The binder covers a patch of strands and loops on a DUF5666 domain-containing protein from Aureimonas, where a cluster of hydrophobic side chains lies beside more polar ground. The starting design is a 76-residue minibinder. Nothing here is measured at the bench: all structures are predicted, and each effect is judged from the computed interface.

Target sequence: MRLSRSMSLVVGSLLLATSWAQAQDGQPARVRGTIAAVEGQTLSVTSREGPVVKIQMAPNVGLRGIKTAAASDIKPGDYVGVASAPASGSQPAGALEVLIFPAAMKGANEGSFPWDLQPNSTMTNATVSNAVENVSGRQLTLTYPTGSKTVSLPANIPVVTFADASAADLKPGAPVFVPATKAPDGTLSTAFVVVGNQGVVPPM

Starting binder: MLSEEELIELALRLQRRFPPRPARITSRLRVPAFDAERGVAVLGEDEDGNLVYQFWDGSVFSATPEEAEEVLREMR

A model of the two together, with the target as the first chain:
């Protein structure tokens, strides 16, 4: 590892962080699909779009399962990830799915940013500051450092939380969400895999 | 030398402390620090010495050595 305290303190490279040619490497290439094969650290996934893609898993890849939770389990103070469709007219943004994060993940990648679950979707990772039930259904107020957002919860959307997983869960036929990155040579790599090991297709 | 736990804490603080900067991965993933519970991994350094880290959802960021050192001073 070249990142040492002495090297960081002494060699303050003034090479500008404007390496434009390098900014395109390692872009997100999230894969949603079904495991076709596992060979060593190579995961083959039949993507929802049809093509089979090969993904190189880190040697110590983080494995998570996914399980159903109830919308009523969402309480003020919870850290959640909410994918949402754009607001329409006078209606607030409608949630497409809600992931209730374990407490240990509070603050991880907090914010609101474009998402790729469907066109024009947004992911909001935030603390629930308010949860109300009204005539239009359940609504959440999500608070993050740069703002807040109100989302409505339609009755039929998935609400989930993480479950335990092991290498045995990575088997053909298992549904999977793989937050991969793509190198310049086209290689897909990942440090994490979310596997549907309890009858739930990862909804994120 | 930073321990695995110190690298994870550094990455978590860097994400909050500085504006996100898209990162580059120029080789196979090497993961010197990983925390499945907090959903974050430190992937190593790029060719300019920047620390590269990733969250469970695939978002990848970088931090300069100067930014990393600033946060390290705050941790101690």
């Amino acid at each position: 590892m070249r990142l040492s305290r002495s090297m960081s303190l002494v060699v303050g490279s003034l090479l500008l962080a404007t390496s434009w040619a390098q900014a395109q490497d390692g872009q997100p290439a999230r894969v949603r699909g079904t495991i076709a094969a596992v060979e060593g650290q190579t995961l083959s996934v039949t993507s929802r779009e049809g093509p089979v893609v090969k993904i190189q898993m880190a040697p110590n890849v983080g494995l998570r399962g996914i399980k159903t939770a109830a919308a009523s389990d969402i309480k003020p103070g919870d850290y959640v990830g909410v994918a949402s469709a754009p607001a329409s007219g006078s209606q607030p943004a409608g949630a497409l799915e809600v992931l209730i994060f374990p407490a240990a993940m509070k603050g991880a990648n907090e914010g609101s940013f474009p998402w790729d679950l469907q066109p024009n979707s947004t992911m909001t990772n935030a603390t629930v500051s308010n949860a109300v039930e009204n005539v239009s259904g359940r609504q959440l107020t999500l608070t993050y450092p740069t703002g807040s957002k109100t989302v409505s919860l339609p009755a039929n959307i998935p609400v989930v939380t993480f479950a335990d997983a092991s290498a045995a869960d990575l088997k053909p036929g298992a549904p999977v969400f793989v937050p991969a990155t793509k190198a310049p040579d086209g290689t897909l790599s990942t440090a994490f895999v979310v596997v549907g090991n309890q009858g739930v297709v990862p909804p994120m | 030398m930073l321990s695995e736990e110190e690298l994870i804490e550094l990455a978590l603080r860097l994400q909050r402390r500085f504006p996100p900067r898209p990162a580059r991965i120029t080789s196979r993933l090497r993961v010197p620090a990983f925390d499945a519970e907090r959903g974050v991994a430190v992937l190593g350094e790029d060719e300019d010495g920047n620390l590269v880290y990733q969250f469970w959802d695939g978002s990848v960021f970088s931090a300069t050595p100067e930014e990393a050192e600033e946060v390290l001073r705050e941790m101690r």

Each round makes substitutions in the baseline, the best design up to that point.

## Round 1: positions 45 and 57

Glu45Trp/Asp57Asn leaves computed binding about the same. Glu45, on the binder's second strand, forms a salt bridge with target Arg2, whereas tryptophan finds no lasting partner. In a binder loop, Asn57 keeps the contacts of the aspartate: a backbone hydrogen bond to target Arg30, a hydrogen bond to Asn109 and packing against Trp115. The starting design remains the baseline.

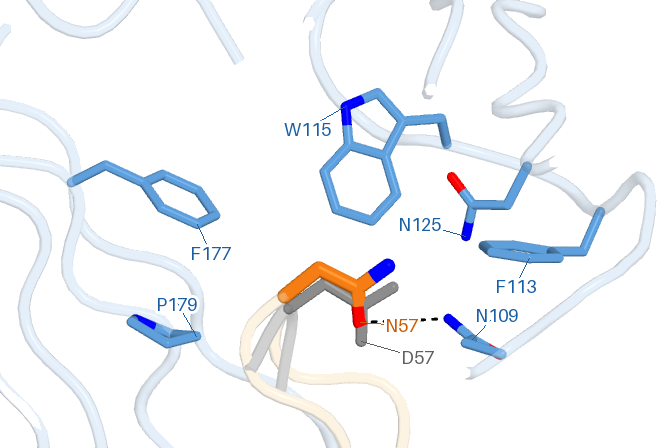
Asp57Asn near target Asn109, Phe113 and Trp115, with the old side chain gray, the new one orange and target residues blue. In every panel, a dashed line is a polar contact in that particular model; the discussion ignores those that don't recur across predictions.

## Round 2: position 57

Asp57Asn alone makes no real difference to predicted binding. The amide is close to the carboxylate in size and keeps the same partners, suggesting that they do not need a negative charge. The binder moves, and its Gln15 gains hydrogen bonds to the target backbone at Gly107 and Asn109, without net benefit. The substitution is not kept.

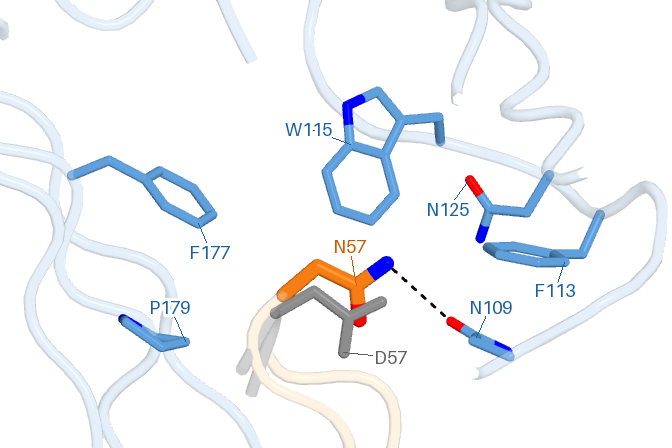
Asp57Asn among target Asn109, Trp115, Asn125 and Phe177.

## Round 3: positions 38 and 45

With Arg38Lys/Glu45Gln, the modelled interface holds about level. The binder's loop residue Arg38 rests against target Ala104, which lysine only grazes. Gln45 trades the salt bridge to target Arg2 for contact with Leu14 as the binder resettles. As in round 1, the salt bridge appears dispensable. The baseline stands.

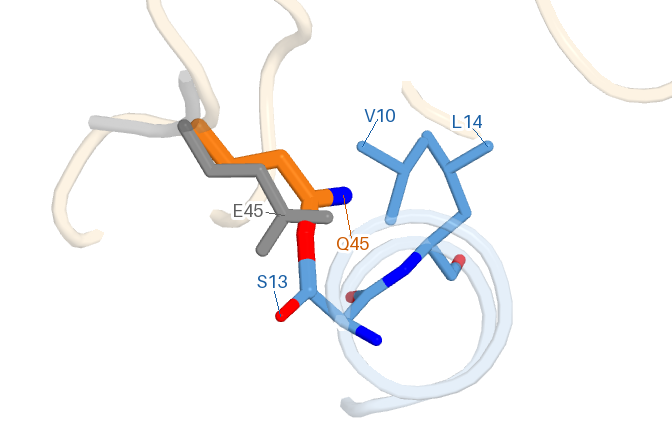
Glu45Gln near target Val10, Ser13 and Leu14, with the old binder laid onto the new pose.

## Round 4: positions 40 and 61

Val40Trp/Phe61Tyr gives a better predicted binder. On the second strand, Val40 only brushes target Phe192, while the larger tryptophan lies against target Ala108 and Asn109. On the fourth strand, Tyr61 keeps the ring contact with target Asn109 and adds a hydrogen bond, as its hydroxyl allows.

The binder repositions: its Gln15 and Gln54 bond to the target backbone at Asn109 and Pro179, respectively, and its Glu37 loses a backbone hydrogen bond to target Arg64. Fuller coverage of the target's Asn109 loop may explain the gain, though this round cannot divide the credit. Both substitutions enter the baseline.

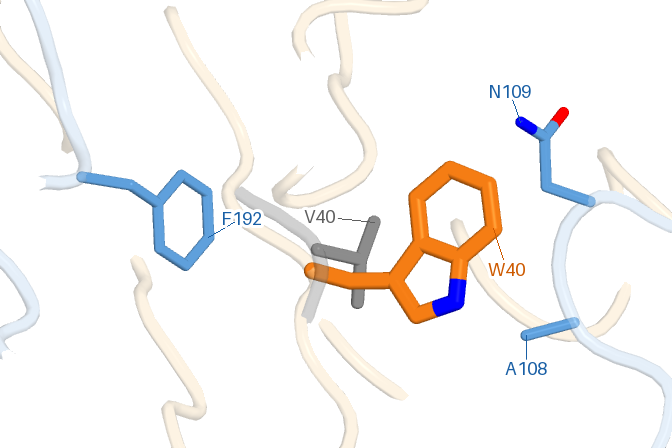
Val40Trp with target Ala108, Asn109 and Phe192.

## Round 5: positions 37 and 38

Glu37Arg/Arg38Gly sends computed binding down. Both original loop residues skim the target around Ala104 and Met105. Afterwards, Arg37 has no consistent partner and Gly38 makes only marginal contact. Binder Leu29 and Val31 also lose packing as the binder moves, so the cost may come from altered loop shape or the flexibility of glycine. The pair is dropped.

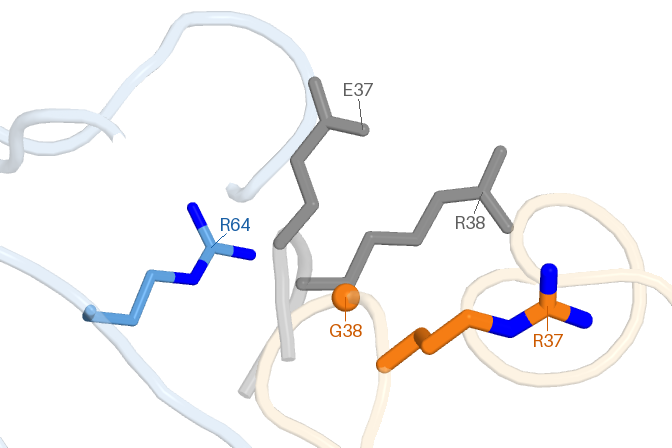
Glu37Arg/Arg38Gly near target Arg64, with the old binder superposed on the new pose.

## Round 6: positions 16 and 41

The Arg16Trp/Ala41Trp variant is a poorer predicted binder. Arg16, in the first helix, has no regular partner, and its replacement just reaches target Gly107, Glu110 and Pro145. On the second strand, Ala41 sits against target Phe192, but Trp41 meets Ala191 instead, and binder Leu29 and Val31 lose packing. Position 41 may lack room for an indole ring, although its effect is not isolated. Neither substitution is kept.

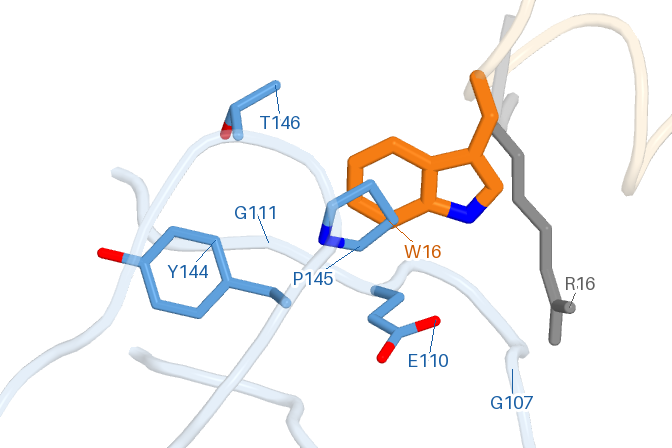
Arg16Trp near target Gly107, Glu110 and Pro145, with the old binder placed on the new pose.

## Round 7: positions 55 and 61

Under Phe55Ile/Tyr61Phe, the modelled interface deteriorates sharply. Phe55, on the third strand, spans target Phe101, Ala108 and Asn109, while the smaller, branched isoleucine retains only Asn109. Phe61 still touches target Asn109 but loses the hydrogen bond, and binder Trp56 loses contact with target Val194. Both the missing ring and the missing hydroxyl could contribute. The baseline is unchanged.

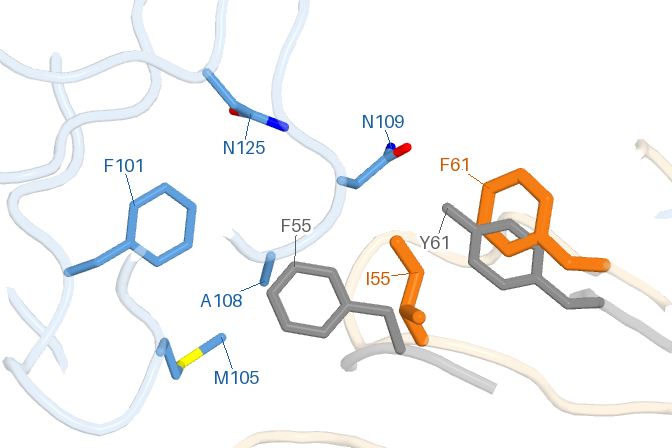
Phe55Ile/Tyr61Phe with target Phe101, Met105, Ala108 and Asn109.

## Round 8: position 15

Gln15Leu lowers computed binding. From the first helix, Gln15 hydrogen-bonds to the backbone of target Asn109. A leucine side chain cannot do this and finds no other stable contact. Binder Gln54 also loses its bond to target Pro179, and binder Phe55 its contact with target Phe101. The glutamine probably helps seat the binder, and it stays.

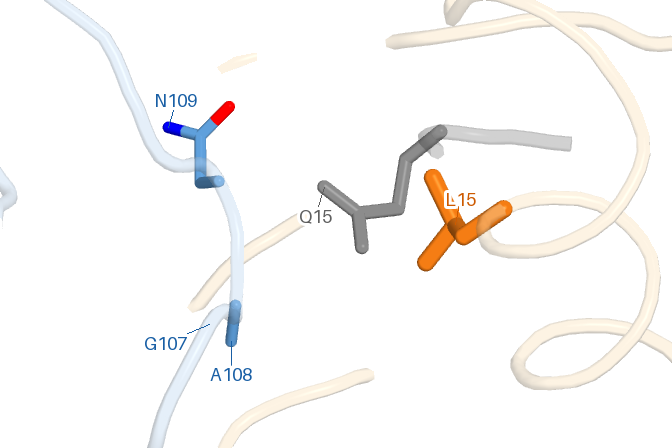
Gln15Leu beside target Gly107, Ala108 and Asn109.

## Round 9: positions 47 and 59

Glu47Asp/Ser59Ala is about as good a predicted binder as the baseline. Loop position 47 makes no sustained contact with either side chain. On the fourth strand, Ala59 gives up the serine's hydrogen bond to target Asn109, and binder Asp57 loses its bond to the same residue. These bonds may matter little, or new packing by binder Phe34 and Ala36 along target Asn60 to Gly62 may compensate. Neither substitution is carried forward.

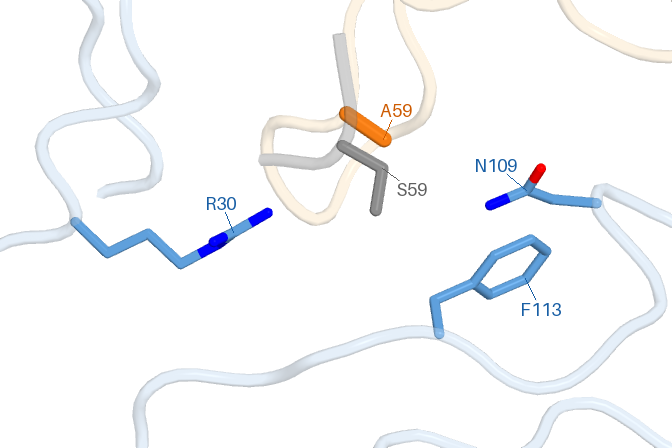
Ser59Ala with target Arg30, Asn109 and Phe113.

## Round 10: positions 2 and 56

After Leu2Met/Trp56Lys, computed binding goes down steeply. Leu2, near the binder's N-terminus, has no persistent target contact. Loop residue Trp56, however, nestles among target Leu99, Phe101, Met105, Phe162, Phe177, Phe192, Val194 and Met204. The variant cannot be placed reliably on the target, so its contacts are unknown. The likely cause is the exchange of a broad ring for a charged chain in a hydrophobic pocket. Both substitutions are discarded.

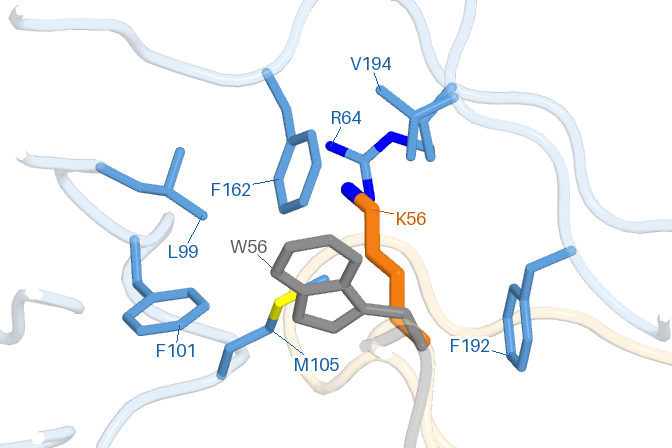
Trp56Lys among target Leu99, Phe101, Phe162 and Phe192, with the variant laid onto the earlier design's pose.

## Round 11: position 57

Asp57Asn, now made alongside Trp40 and Tyr61, improves the modelled interface. The residue's contacts with target Arg30, Asn109 and Trp115 persist, so they do not explain the gain. The binder does shift: its Pro32 meets target Ala58 and makes a backbone hydrogen bond to Asn60, and its Glu37 regains the bond to target Arg64, while its Ile25 and Leu29 lose packing.

The same substitution is neutral in round 2, so its value seems to depend on the surrounding design. Asn57 joins the baseline.

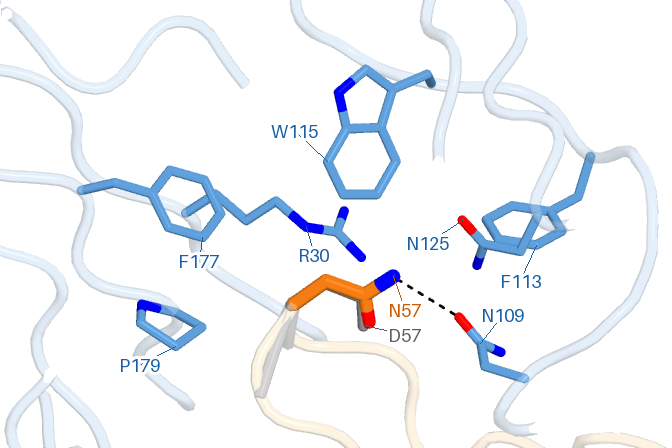
Asp57Asn with target Arg30, Asn109 and Trp115.

## Round 12: position 40

The reversion Trp40Val makes a poorer predicted binder. Tryptophan's contact with target Ala108 gives way to valine's faint touch on Phe192. Binder Pro32 loses its hold on target Ala58 and Asn60, and binder Phe55 parts from target Phe101. This isolates one half of round 4 and indicates that Trp40 contributes in its own right, probably through its reach. The baseline keeps it.

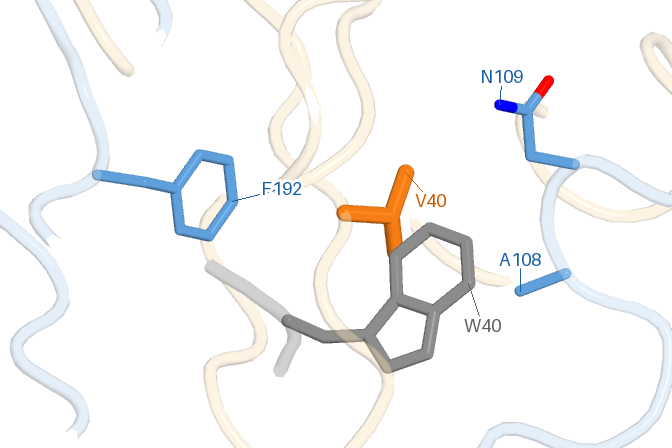
Trp40Val near target Ala108, Asn109 and Phe192.

## Round 13: positions 32 and 58

Pro32His/Gly58Trp brings a large fall in computed binding. In its loop, His32 keeps none of the proline's contacts with target Ala58 and Asn60. On the fourth strand, Gly58 lies lightly against target Pro28, Arg30 and Pro179, and tryptophan, for all its bulk, merely grazes Arg30. Binder Trp56 also loses target Met105. Lost proline rigidity, crowding at position 58 or both may be responsible. The pair is set aside.

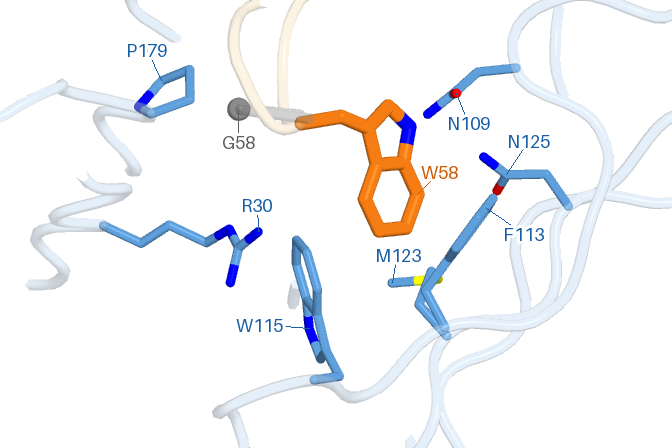
Gly58Trp near target Arg30, Trp115 and Pro179.

## Round 14: positions 22 and 61

Pro22His/Tyr61Ser yields a much poorer predicted binder. Loop position 22 stays at the fringe, with proline near target Gln27 and histidine near Asp25 and Gly26. Ser61 loses the tyrosine's hydrogen bond to target Asn109, presumably because its hydroxyl cannot reach as far. Together with round 7, this points to a role for Tyr61, although a second substitution clouds both results. The baseline stays as it is.

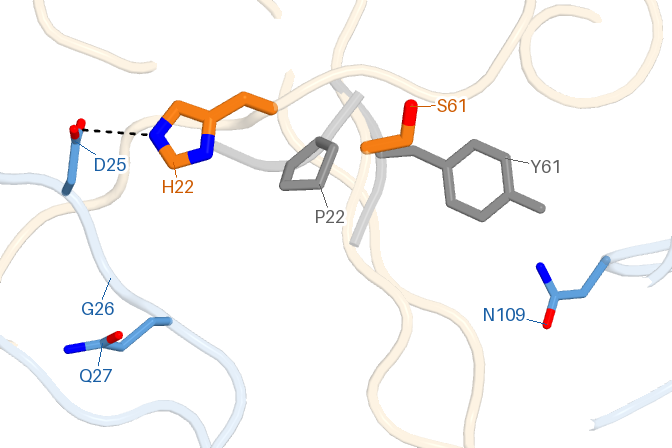
Pro22His/Tyr61Ser with target Asp25, Gly26, Gln27 and Asn109.

## Round 15: positions 34 and 43

With Phe34Val/Leu43Tyr, computed binding goes up. On the first strand, Val34 keeps the contact with target Phe192 and exchanges Gly62 for Asn60. On the second, Tyr43 only skims target Ala191, as leucine does. The binder resettles with its Ile25, Thr26 and Val31 against target Thr181, Asp25 and Pro59, respectively, while its Glu37 and Val60 lose packing. The gain may lie in this new seating, and neither substitution can be credited alone. Both are adopted.

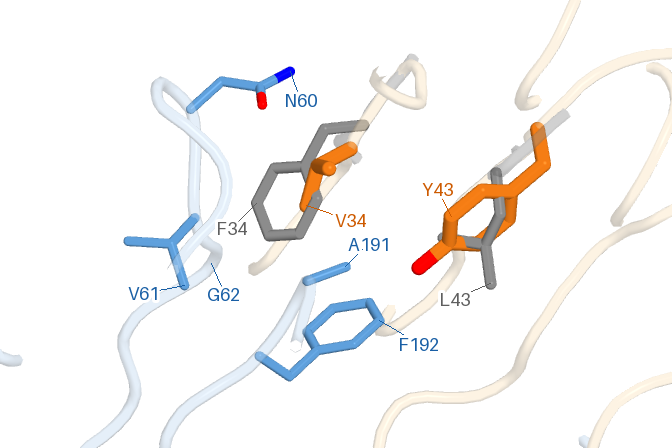
Phe34Val/Leu43Tyr with target Asn60, Gly62, Ala191 and Phe192.

## Round 16: positions 39 and 56

Gly39Tyr/Trp56Phe causes the modelled interface to deteriorate. On the second strand, where glycine hardly meets the target, Tyr39 hydrogen-bonds to target Arg64 and lies against Met105 and Phe162. Binder Ala36, however, loses its backbone bond to that arginine. Phe56 remains in the hydrophobic pocket but no longer packs against target Met105, Phe177 or Met204. An underfilled pocket may outweigh the new contacts, though the tyrosine could carry a cost too. Neither substitution is kept.

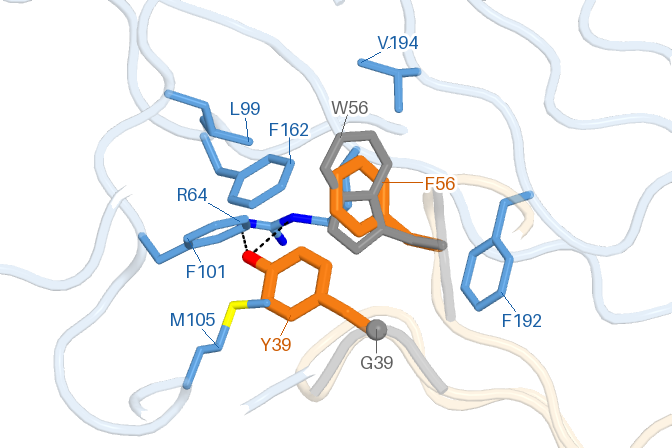
Gly39Tyr/Trp56Phe among target Arg64, Phe101, Met105, Phe162 and Phe192.

## The final design

The best design overall comes from round 15. It carries Phe34Val/Val40Trp/Leu43Tyr/Asp57Asn/Phe61Tyr and is a far better predicted binder than the start, with a confidently modelled interface.

Final binder: MLSEEELIELALRLQRRFPPRPARITSRLRVPAVDAERGWAVYGEDEDGNLVYQFWNGSVYSATPEEAEEVLREMR

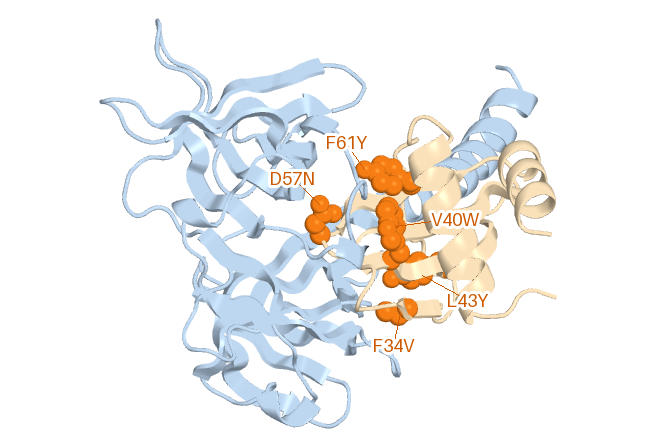
The whole final complex, with the target pale blue, the binder pale orange and side chains that differ from the start as orange spheres.

## What this target wants from a binder

The predictions favor tryptophan at binder position 56, filling the hydrophobic pocket around target Phe101, Phe162 and Phe192. They also favor surrounding the target's Ala108 and Asn109 with aromatic packing from binder Trp40 and Phe55 and hydrogen bonds from binder Gln15, Asn57 and Tyr61. Single substitutions support Gln15, Trp40 and, once Trp40 and Tyr61 are present, Asn57. The evidence for Phe55, Trp56 and Tyr61 comes from pairs.

Compact residues appear to suit the neighbouring surface: binder Pro32 and Val34 by target Asn60, binder Ala41 against target Phe192, and binder Gly58 near target Arg30. The predictions argue against a charge or a smaller ring at binder position 56, shorter side chains at 40 and 55, and loss of the hydrogen bonds from 15 and 61. More tentatively, they disfavor bulky residues at 41 and 58.